Antibody Fv variants against an alphaproteobacterial lipoprotein

The target is a lipoprotein from Alphaproteobacteria: MADAASAAGAQMPEAGDEAPFDPKYQGIETRLLDGDLVSFNVRMRGARTGEDVSRYAECAAAQYTLIRGYGFARHVRTKVAETGGLWQADAVYTISESLPKGFKTIDAEVTTAACVESGIPTV

The starting Fv, numbered sequentially along each chain: VH: QVQLVQSGAEVKKPGASVKVSCKASGYNFNVYFIEWVRQAPRQGLEWMGEILPSRGITRLNQKFKDRVTMTRDTSTSTVYMELSSLRSEDTAVYYCARDGVGIDAAYWGQGTLVTVSS VL: DIVMTQTPLSLSVTPGQPASISCRSSQSVVDSFGVTFLYWYLHKPGQPPQLLIYEMSNRFSGVPDRFSGSGSGTDFTLKISRVEAEDVGVYYCMQAVILPATFGGGTKVEIK

This is the structural model for those sequences.
């Protein structure tokens, strides 16, 4: 059976001629909060959307989790702001040794590796 | 772009098993949980469980725990949901969905119709 | 399991008019960190479900601003300020604070 026409009948469109993605990652500030919470404030220029700066914060959280000797982080929230081309994210995560209950969990080791592969700084 | 492409429709008899695949592309397969959700005719959506591809760890809806198995193949970036001891009530469209950054079930596959009939 | 109850079961709406859908949970869907794990999905005919609102009030990428979510720990509302033809489908709320994740029974929105 053909899967949803896998779009196999539709060739991948030629890549658009959009400007190249050229992010400028400008730093990570990490702060321990009350309880298990850790805050990551990241700044960047050249983000296409808030998702780019949120990914930067996720990368920070993943590496920090490994530095603390833990394996998993759970995302609590991310606030994104942009002013004059500077994107900022304030992301809050918890970290744990084992897979936490609830959703929005990342595997710190795998996420950190994916971040490095994507050229996103983790420190 | 994130894509989840599922295997095709299946027709099964009661008592059989079905294994639905969900092939992921456009992102690092190992990083995000994949959720499985189904919808029976004239009914709402029902969460079946999830799998973390990097570890093969699953968290399953207890309703299905004895009958559902979720696995993955990292070499093909594919997750599988197998439902055994099929009953007519298992006739449904089965969806896989990937979580987003901090967001549950953000990107959905096209669905796989499984029909259980004698 | 947390039971999610949606009302009404169906709406018939004149194009351009507002619509409001209620979702109530049998217990709080706010986690210990104050995050409200309440989601809204639209299931259009012939398509997979699509995410509209996450964490009670945040619009997902690409969702028009005519959609808004609000509420409190157990009582939630999705509003569509001006219903358009492409908004036809079944709307579901979902909680993801406690496993298993559970959906409301759905609200069918039709054009009158």
């Amino acid at each position: 059976m053909a899967d949803a026409a896998s779009a196999a009948g539709a060739q991948m469109p030629e890549a658009g001629d959009e400007a190249p993605f050229d992010p400028k990652y400008q730093g990570i500030e990490t702060r321990l909060l009350d309880g298990d919470l850790v805050s990551f404030n990241v700044r960047m220029r050249g983000a296409r959307t808030g998702e780019d700066v949120s990914r930067y914060a996720e990368c920070a959280a993943a590496q920090y989790t490994l530095i603390r000797g833990y394996g998993f982080a759970r995302h609590v929230r991310t606030k994104v702001a942009e002013t004059g081309g500077l994107w900022q994210a304030d992301a809050v995560y918890t970290i744990s040794e084992s897979l936490p209950k609830g959703f929005k969990t990342i595997d710190a080791e795998v996420t950190t590796a994916a971040c490095v592969e994507s050229g996103i700084p983790t420190v | 772009q994130v894509q989840l492409v599922q295997s095709g429709a299946e027709v099964k008899k009661p008592g059989a098993s079905v294994k639905v695949s969900c092939k992921a592309s456009g992102y690092n397969f190992n990083v995000y949980f994949i959720e499985w959700v189904r919808q029976a005719p004239r009914q709402g959506l029902e969460w079946m469980g999830e799998i973390l591809p990097s570890r093969g760890i699953t968290r399953l809806n207890q309703k299905f725990k004895d009958r559902v198995t979720m696995t993955r193949d990292t070499s093909t970036s594919t997750v599988y949901m197998e439902l055994s001891s099929l009953r007519s009530e298992d006739t449904a469209v089965y969806y896989c969905a990937r979580d987003g950054v901090g967001i549950d079930a953000a990107y959905w596959g096209q669905g796989t119709l499984v029909t259980v009939s004698s | 399991d947390i039971v999610m109850t949606q009302t009404p079961l169906s709406l018939s709406v004149t194009p351009g008019q507002p619509a409001s859908i209620s979702c109530r949970s049998s217990q709080s869907v706010v986690d210990s960190f104050g995050v409200t794990f309440l989601y809204w999905y639209l299931h259009k005919p012939g398509q997979p479900p699509q995410l509209l609102i996450y964490e009670m009030s945040n619009r997902f990428s690409g969702v028009p601003d005519r959609f808004s979510g609000s509420g409190s720990g157990t009582d939630f509302t999705l509003k569509i300020s001006r219903v358009e033809a492409e908004d036809v489908g079944v709307y579901y709320c979902m909680q993801a604070v406690i496993l298993p994740a559970t959906f409301g029974g759905g609200t069918k929105v039709e054009i009158k």

Nothing here was measured; all structures and effects on binding are computed predictions.

Q: What does heavy-chain R59Y, in CDR-H2, do to the starting design?

A: Predicted binding is weaker, so the starting design remains the parent. Heavy-chain Arg59 rests against target Leu99 and hydrogen-bonds to the backbone of target Pro100 and Gly102. The variant cannot be placed reliably, but tyrosine probably lacks the reach and multiple donors that suit this loop.

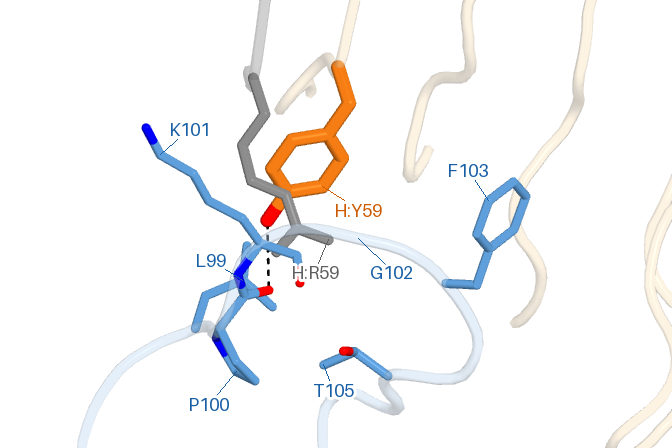
Heavy-chain R59Y beside target Leu99 to Phe103, with the old side chain gray, the new one orange and target residues blue. The close-ups each come from a single predicted structure, whose polar contacts are dashed; some don't hold up in repeat predictions, and the text doesn't count them.

Q: How does heavy-chain S54T, also in CDR-H2, fare?

A: It comes out far behind in the prediction and is dropped. The serine hydrogen-bonds to target Asp107 and touches target Val110. With no dependable structure for the variant, the contacts cannot explain why one added methyl group costs so much.

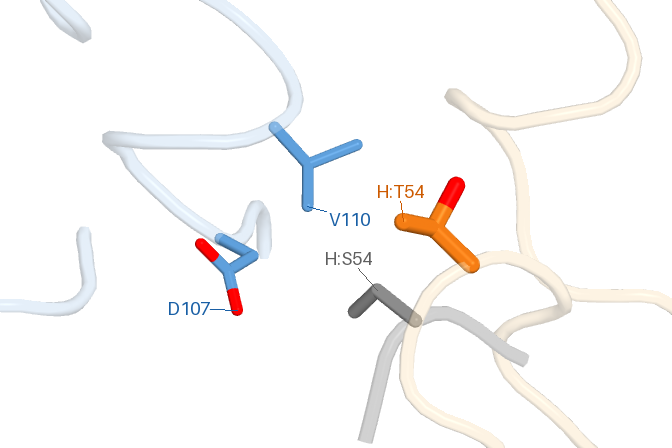
Heavy-chain S54T with target Asp107 and Val110.

Q: What happens with heavy-chain R59V?

A: It is predicted to be damaging, and the parent stays. The bound arrangement is again uncertain, but valine's side chain cannot hydrogen-bond to the target backbone. Both replacements suggest that this loop prefers arginine's long, polar side chain.

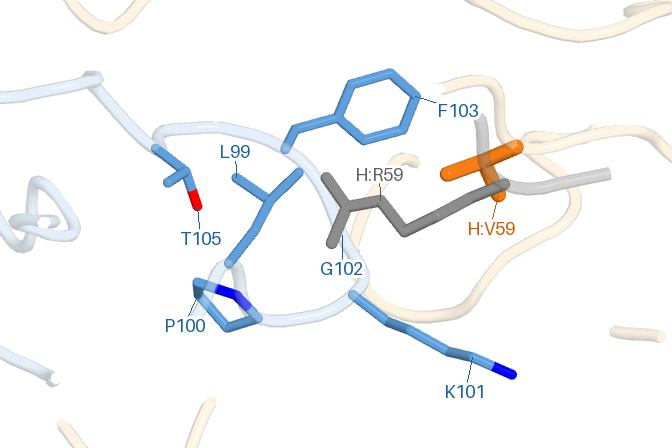
Heavy-chain R59V near target Leu99, Pro100 and Gly102.

Q: What is the effect of heavy-chain F33W, in CDR-H1?

A: Predicted binding is much stronger, and this variant becomes the parent. Phenylalanine only lies against target Leu99 and Thr105. Tryptophan keeps the Leu99 contact and hydrogen-bonds to both the backbone and side chain of Thr105. The binder also shifts, and heavy-chain Asn28 gains a hydrogen bond to target Glu117. The indole probably helps by combining a nonpolar face with a donor that phenylalanine lacks.

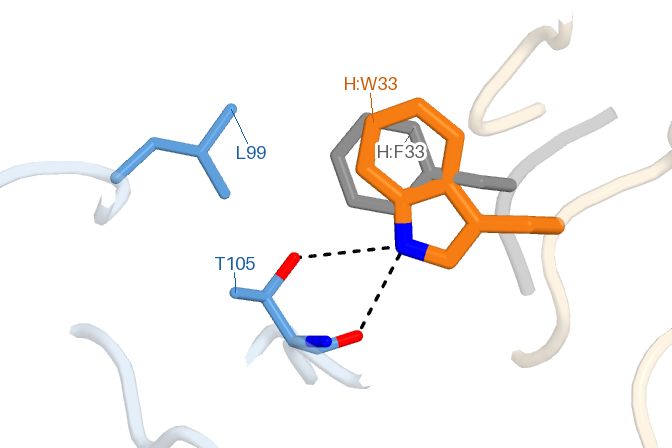
Heavy-chain F33W with target Leu99 and Thr105.

Q: How does light-chain S61D, in CDR-L2, compare with this parent?

A: It comes out about level in the prediction and is not kept. Serine only grazes target Thr49, whereas aspartate packs against it and forms a hydrogen bond. Heavy-chain Tyr32 also gains contact with target Glu58. However, the new negative charge lies near target Glu51, which may cancel these gains.

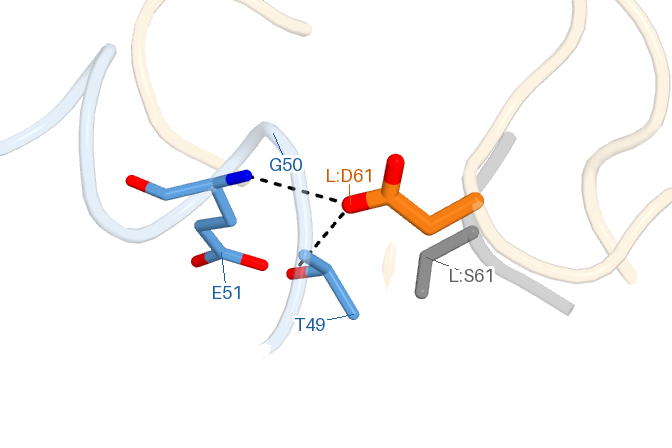
Light-chain S61D beside target Thr49, Gly50 and Glu51.

Q: What follows from light-chain F37Q, in CDR-L1?

A: It is predicted to stabilize the complex and is carried forward. Phenylalanine leans on target Lys104, while glutamine hydrogen-bonds to it. The backbone of heavy-chain Gly102 gains a bond to the same lysine, and heavy-chain Tyr32 settles against target Glu58. An amide plausibly suits this charged neighbour better than a nonpolar ring does.

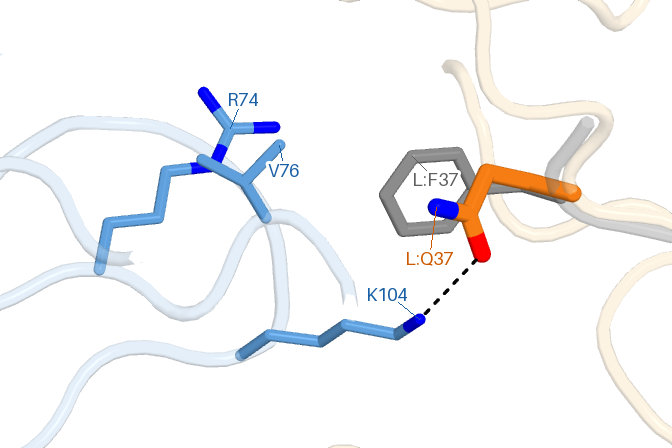
Light-chain F37Q with target Arg74, Val76 and Lys104.

Q: What does heavy-chain L52F, in CDR-H2, do?

A: It is predicted to destabilize the complex and is discarded. Leucine hardly reaches target Leu99, while phenylalanine presses on target Leu99, Ile106 and Asp107. Meanwhile, heavy-chain Ser54 loses its hydrogen bond to Asp107. The ring may crowd that acidic residue at a cost the extra packing cannot repay.

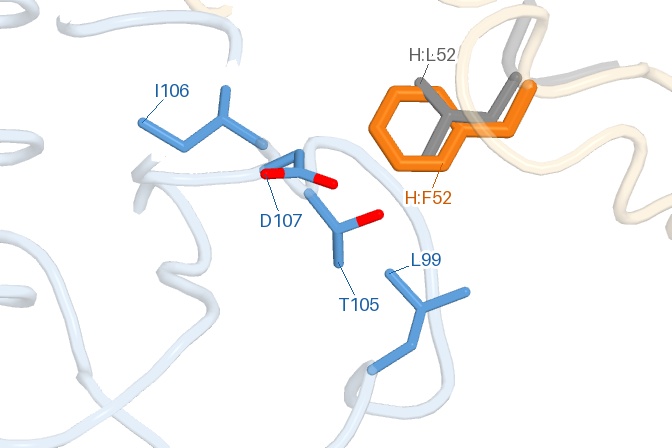
Heavy-chain L52F among target Leu99, Thr105, Ile106 and Asp107.

Q: How does heavy-chain Y32E, in CDR-H1, turn out?

A: It falls behind in the prediction, leaving the parent unchanged. Tyrosine both packs against target Glu58 and hydrogen-bonds to it. Glutamate forms a salt bridge with target Arg55 but sits near the like charge of Glu58. Heavy-chain Arg98 similarly pairs with target Glu51 while approaching target Arg55. Contacts are lost between heavy-chain Arg55 and target Phe72, and between light-chain Phe60 and target Glu51. Repulsion and lost packing probably outweigh the new salt bridges.

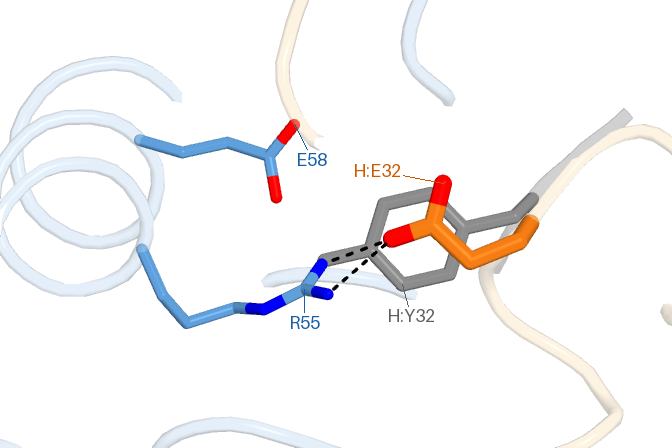
Heavy-chain Y32E with target Arg55 and Glu58.

Q: What about heavy-chain I103V, in CDR-H3?

A: It is predicted to be tolerated but is not adopted. Isoleucine just brushes target Glu51 and Lys104, and valine brushes only the latter. Heavy-chain Val101 gains contact with Glu51 as light-chain Phe60 loses it, and the heavy-chain Gly102 backbone hydrogen-bonds to target His75. The edited side chain appears to contribute little directly.

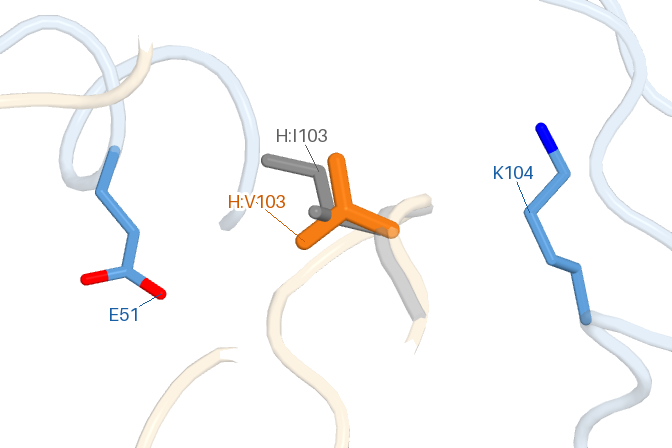
Heavy-chain I103V near target Glu51 and Lys104.

Q: What results from heavy-chain D104V/light-chain S32E, in CDR-H3 and CDR-L1?

A: The pair is predicted to be advantageous, and both edits join the parent. Valine packs against target Phe103 and Lys104 as aspartate does, but without putting a charge beside the ring. Glutamate forms a salt bridge with target Arg74, where serine has no lasting contact. Light-chain Leu99 gains contact with target Gly102, while light-chain Gln37 loses its bond to target Lys104. Either edit, or both, could account for the gain.

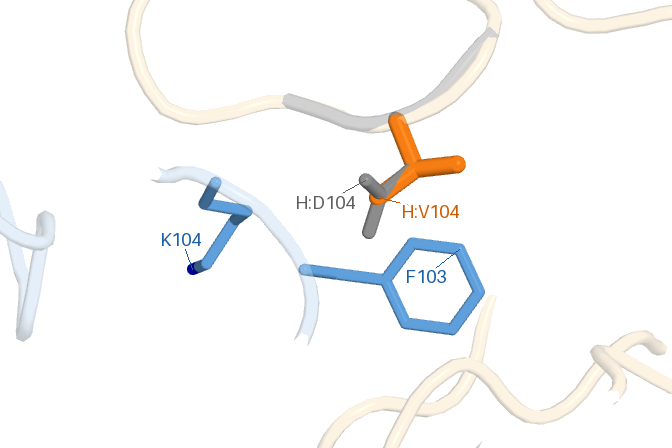
Heavy-chain D104V with target Phe103 and Lys104.

Q: How does heavy-chain N28T, in CDR-H1, compare?

A: Predicted binding is about the same, and asparagine stays. Threonine keeps the contact with target Ala114 but lacks the hydrogen bond to target Glu117, suggesting that this bond adds little.

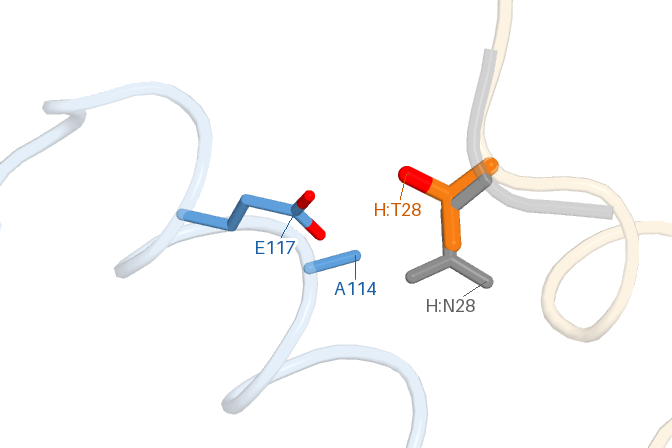
Heavy-chain N28T beside target Ala114 and Glu117.

Q: What is the outcome of heavy-chain S54V?

A: It roughly ties with the parent in the prediction and is set aside. The binder shifts, and valine lies against target Asp107 and Val110 without serine's hydrogen bond. Packing may compensate. Since valine resembles threonine in shape, branching alone cannot explain the S54T result.

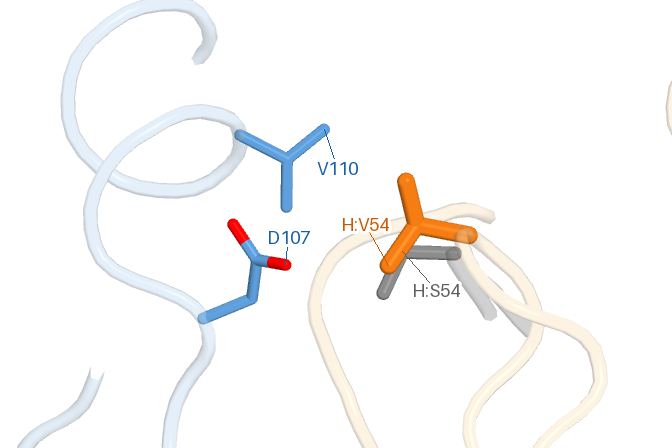
Heavy-chain S54V with target Asp107 and Val110.

Q: And heavy-chain S54L?

A: Predicted binding is weaker, so serine remains. Leucine touches target Val110 but neither bonds to target Asp107 nor packs against it. Losing that interaction with nothing in its place may explain the difference from valine.

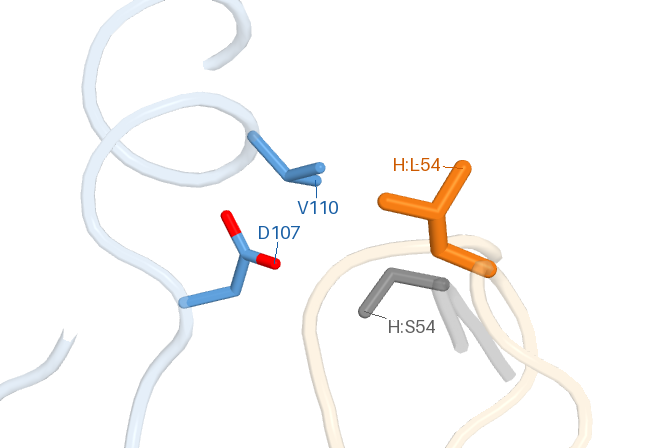
Heavy-chain S54L near target Asp107 and Val110.

Q: What does heavy-chain R55K, in CDR-H2, change?

A: It is predicted to be tolerated, with no gain to carry forward. Lysine preserves arginine's salt bridge with target Asp107 but gives up the contact with target Phe72. The positive charge seems to matter more than that packing.

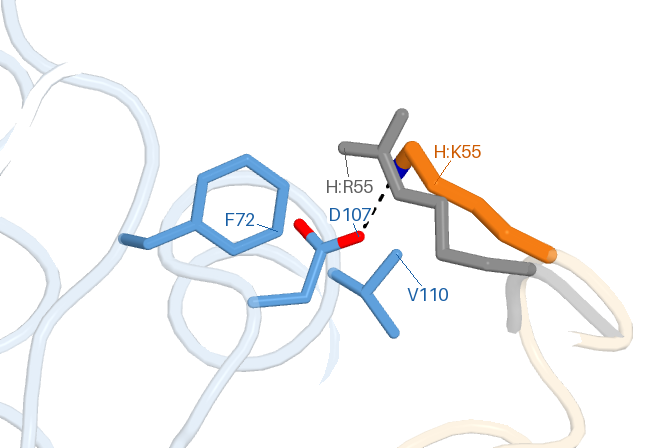
Heavy-chain R55K with target Phe72, Asp107 and Val110.

Q: How does light-chain E55V, in CDR-L2, fare?

A: Predicted binding is essentially unchanged, and the parent stands. Glutamate's salt bridge with target Lys104 gives way to a glancing contact. The binder shifts and light-chain Gln37 regains its hydrogen bond to that lysine, perhaps offsetting the loss.

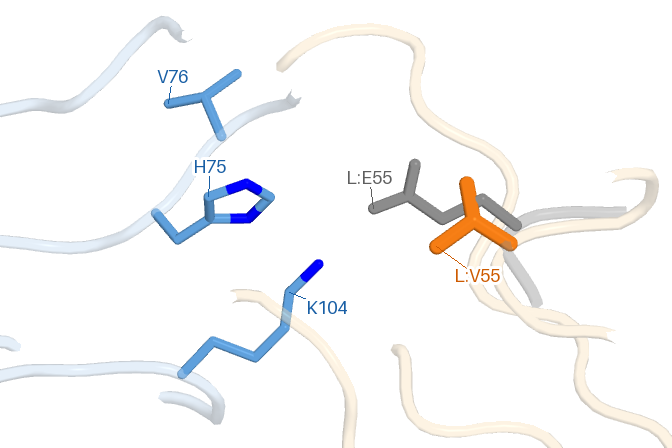
Light-chain E55V beside target His75, Val76 and Lys104.

Q: What happens with heavy-chain S54F/light-chain E32W?

A: The pair comes out about even in the prediction and is not retained. Phenylalanine trades serine's hydrogen bond for packing against target Asp107, Glu109 and Val110. Heavy-chain Arg55 gains a salt bridge with target Glu109 and loses contact with target Phe72. Tryptophan forfeits the salt bridge with target Arg74 and finds no stable partner. Gains and losses may cancel, but the two edits' effects cannot be separated.

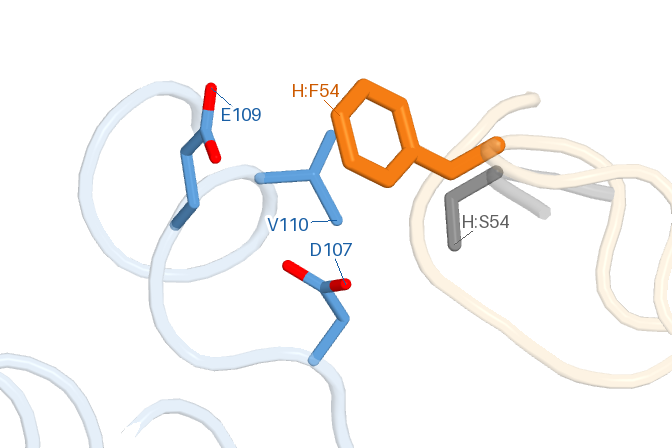
Heavy-chain S54F with target Asp107, Glu109 and Val110.

The best design carries heavy-chain F33W/D104V and light-chain S32E/F37Q. It comes out far ahead of the start in the prediction, with a confidently modelled interface: VH: QVQLVQSGAEVKKPGASVKVSCKASGYNFNVYWIEWVRQAPRQGLEWMGEILPSRGITRLNQKFKDRVTMTRDTSTSTVYMELSSLRSEDTAVYYCARDGVGIVAAYWGQGTLVTVSS VL: DIVMTQTPLSLSVTPGQPASISCRSSQSVVDEFGVTQLYWYLHKPGQPPQLLIYEMSNRFSGVPDRFSGSGSGTDFTLKISRVEAEDVGVYYCMQAVILPATFGGGTKVEIK

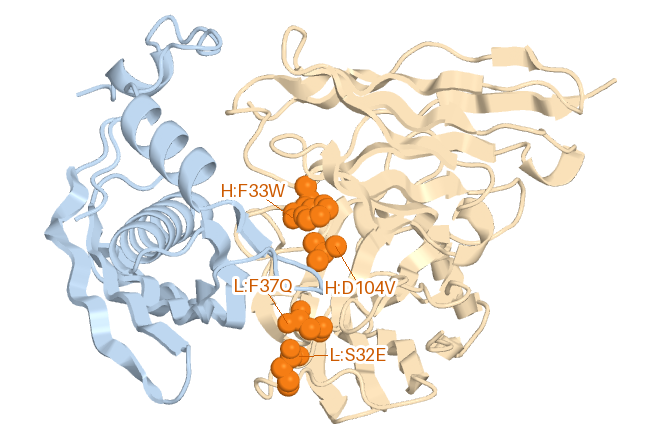
The final complex, with the target pale blue, the binder pale orange and side chains that differ from the start as orange spheres.

The predictions favor a binder that grips the target from Leu99 to Asp107 with both packing and hydrogen bonds. The clearest preferences are tryptophan at heavy-chain 33, bonding to target Thr105, and arginine at heavy-chain 59, bonding to the loop backbone. Target Phe103 sits among mostly nonpolar side chains, including heavy-chain Trp47 and light-chain Leu99. Heavy-chain Val104 there and light-chain Glu32 opposite target Arg74 are favored as a pair. Near target Lys104, glutamine is preferred to phenylalanine at light-chain 37, and either arginine or lysine at heavy-chain 55 can partner target Asp107.

The predictions also favor keeping heavy-chain Tyr32, Leu52 and Ser54, although valine is tolerated at 54. On the heavy chain, they argue against glutamate at 32, phenylalanine at 52, threonine or leucine at 54, and tyrosine or valine at 59.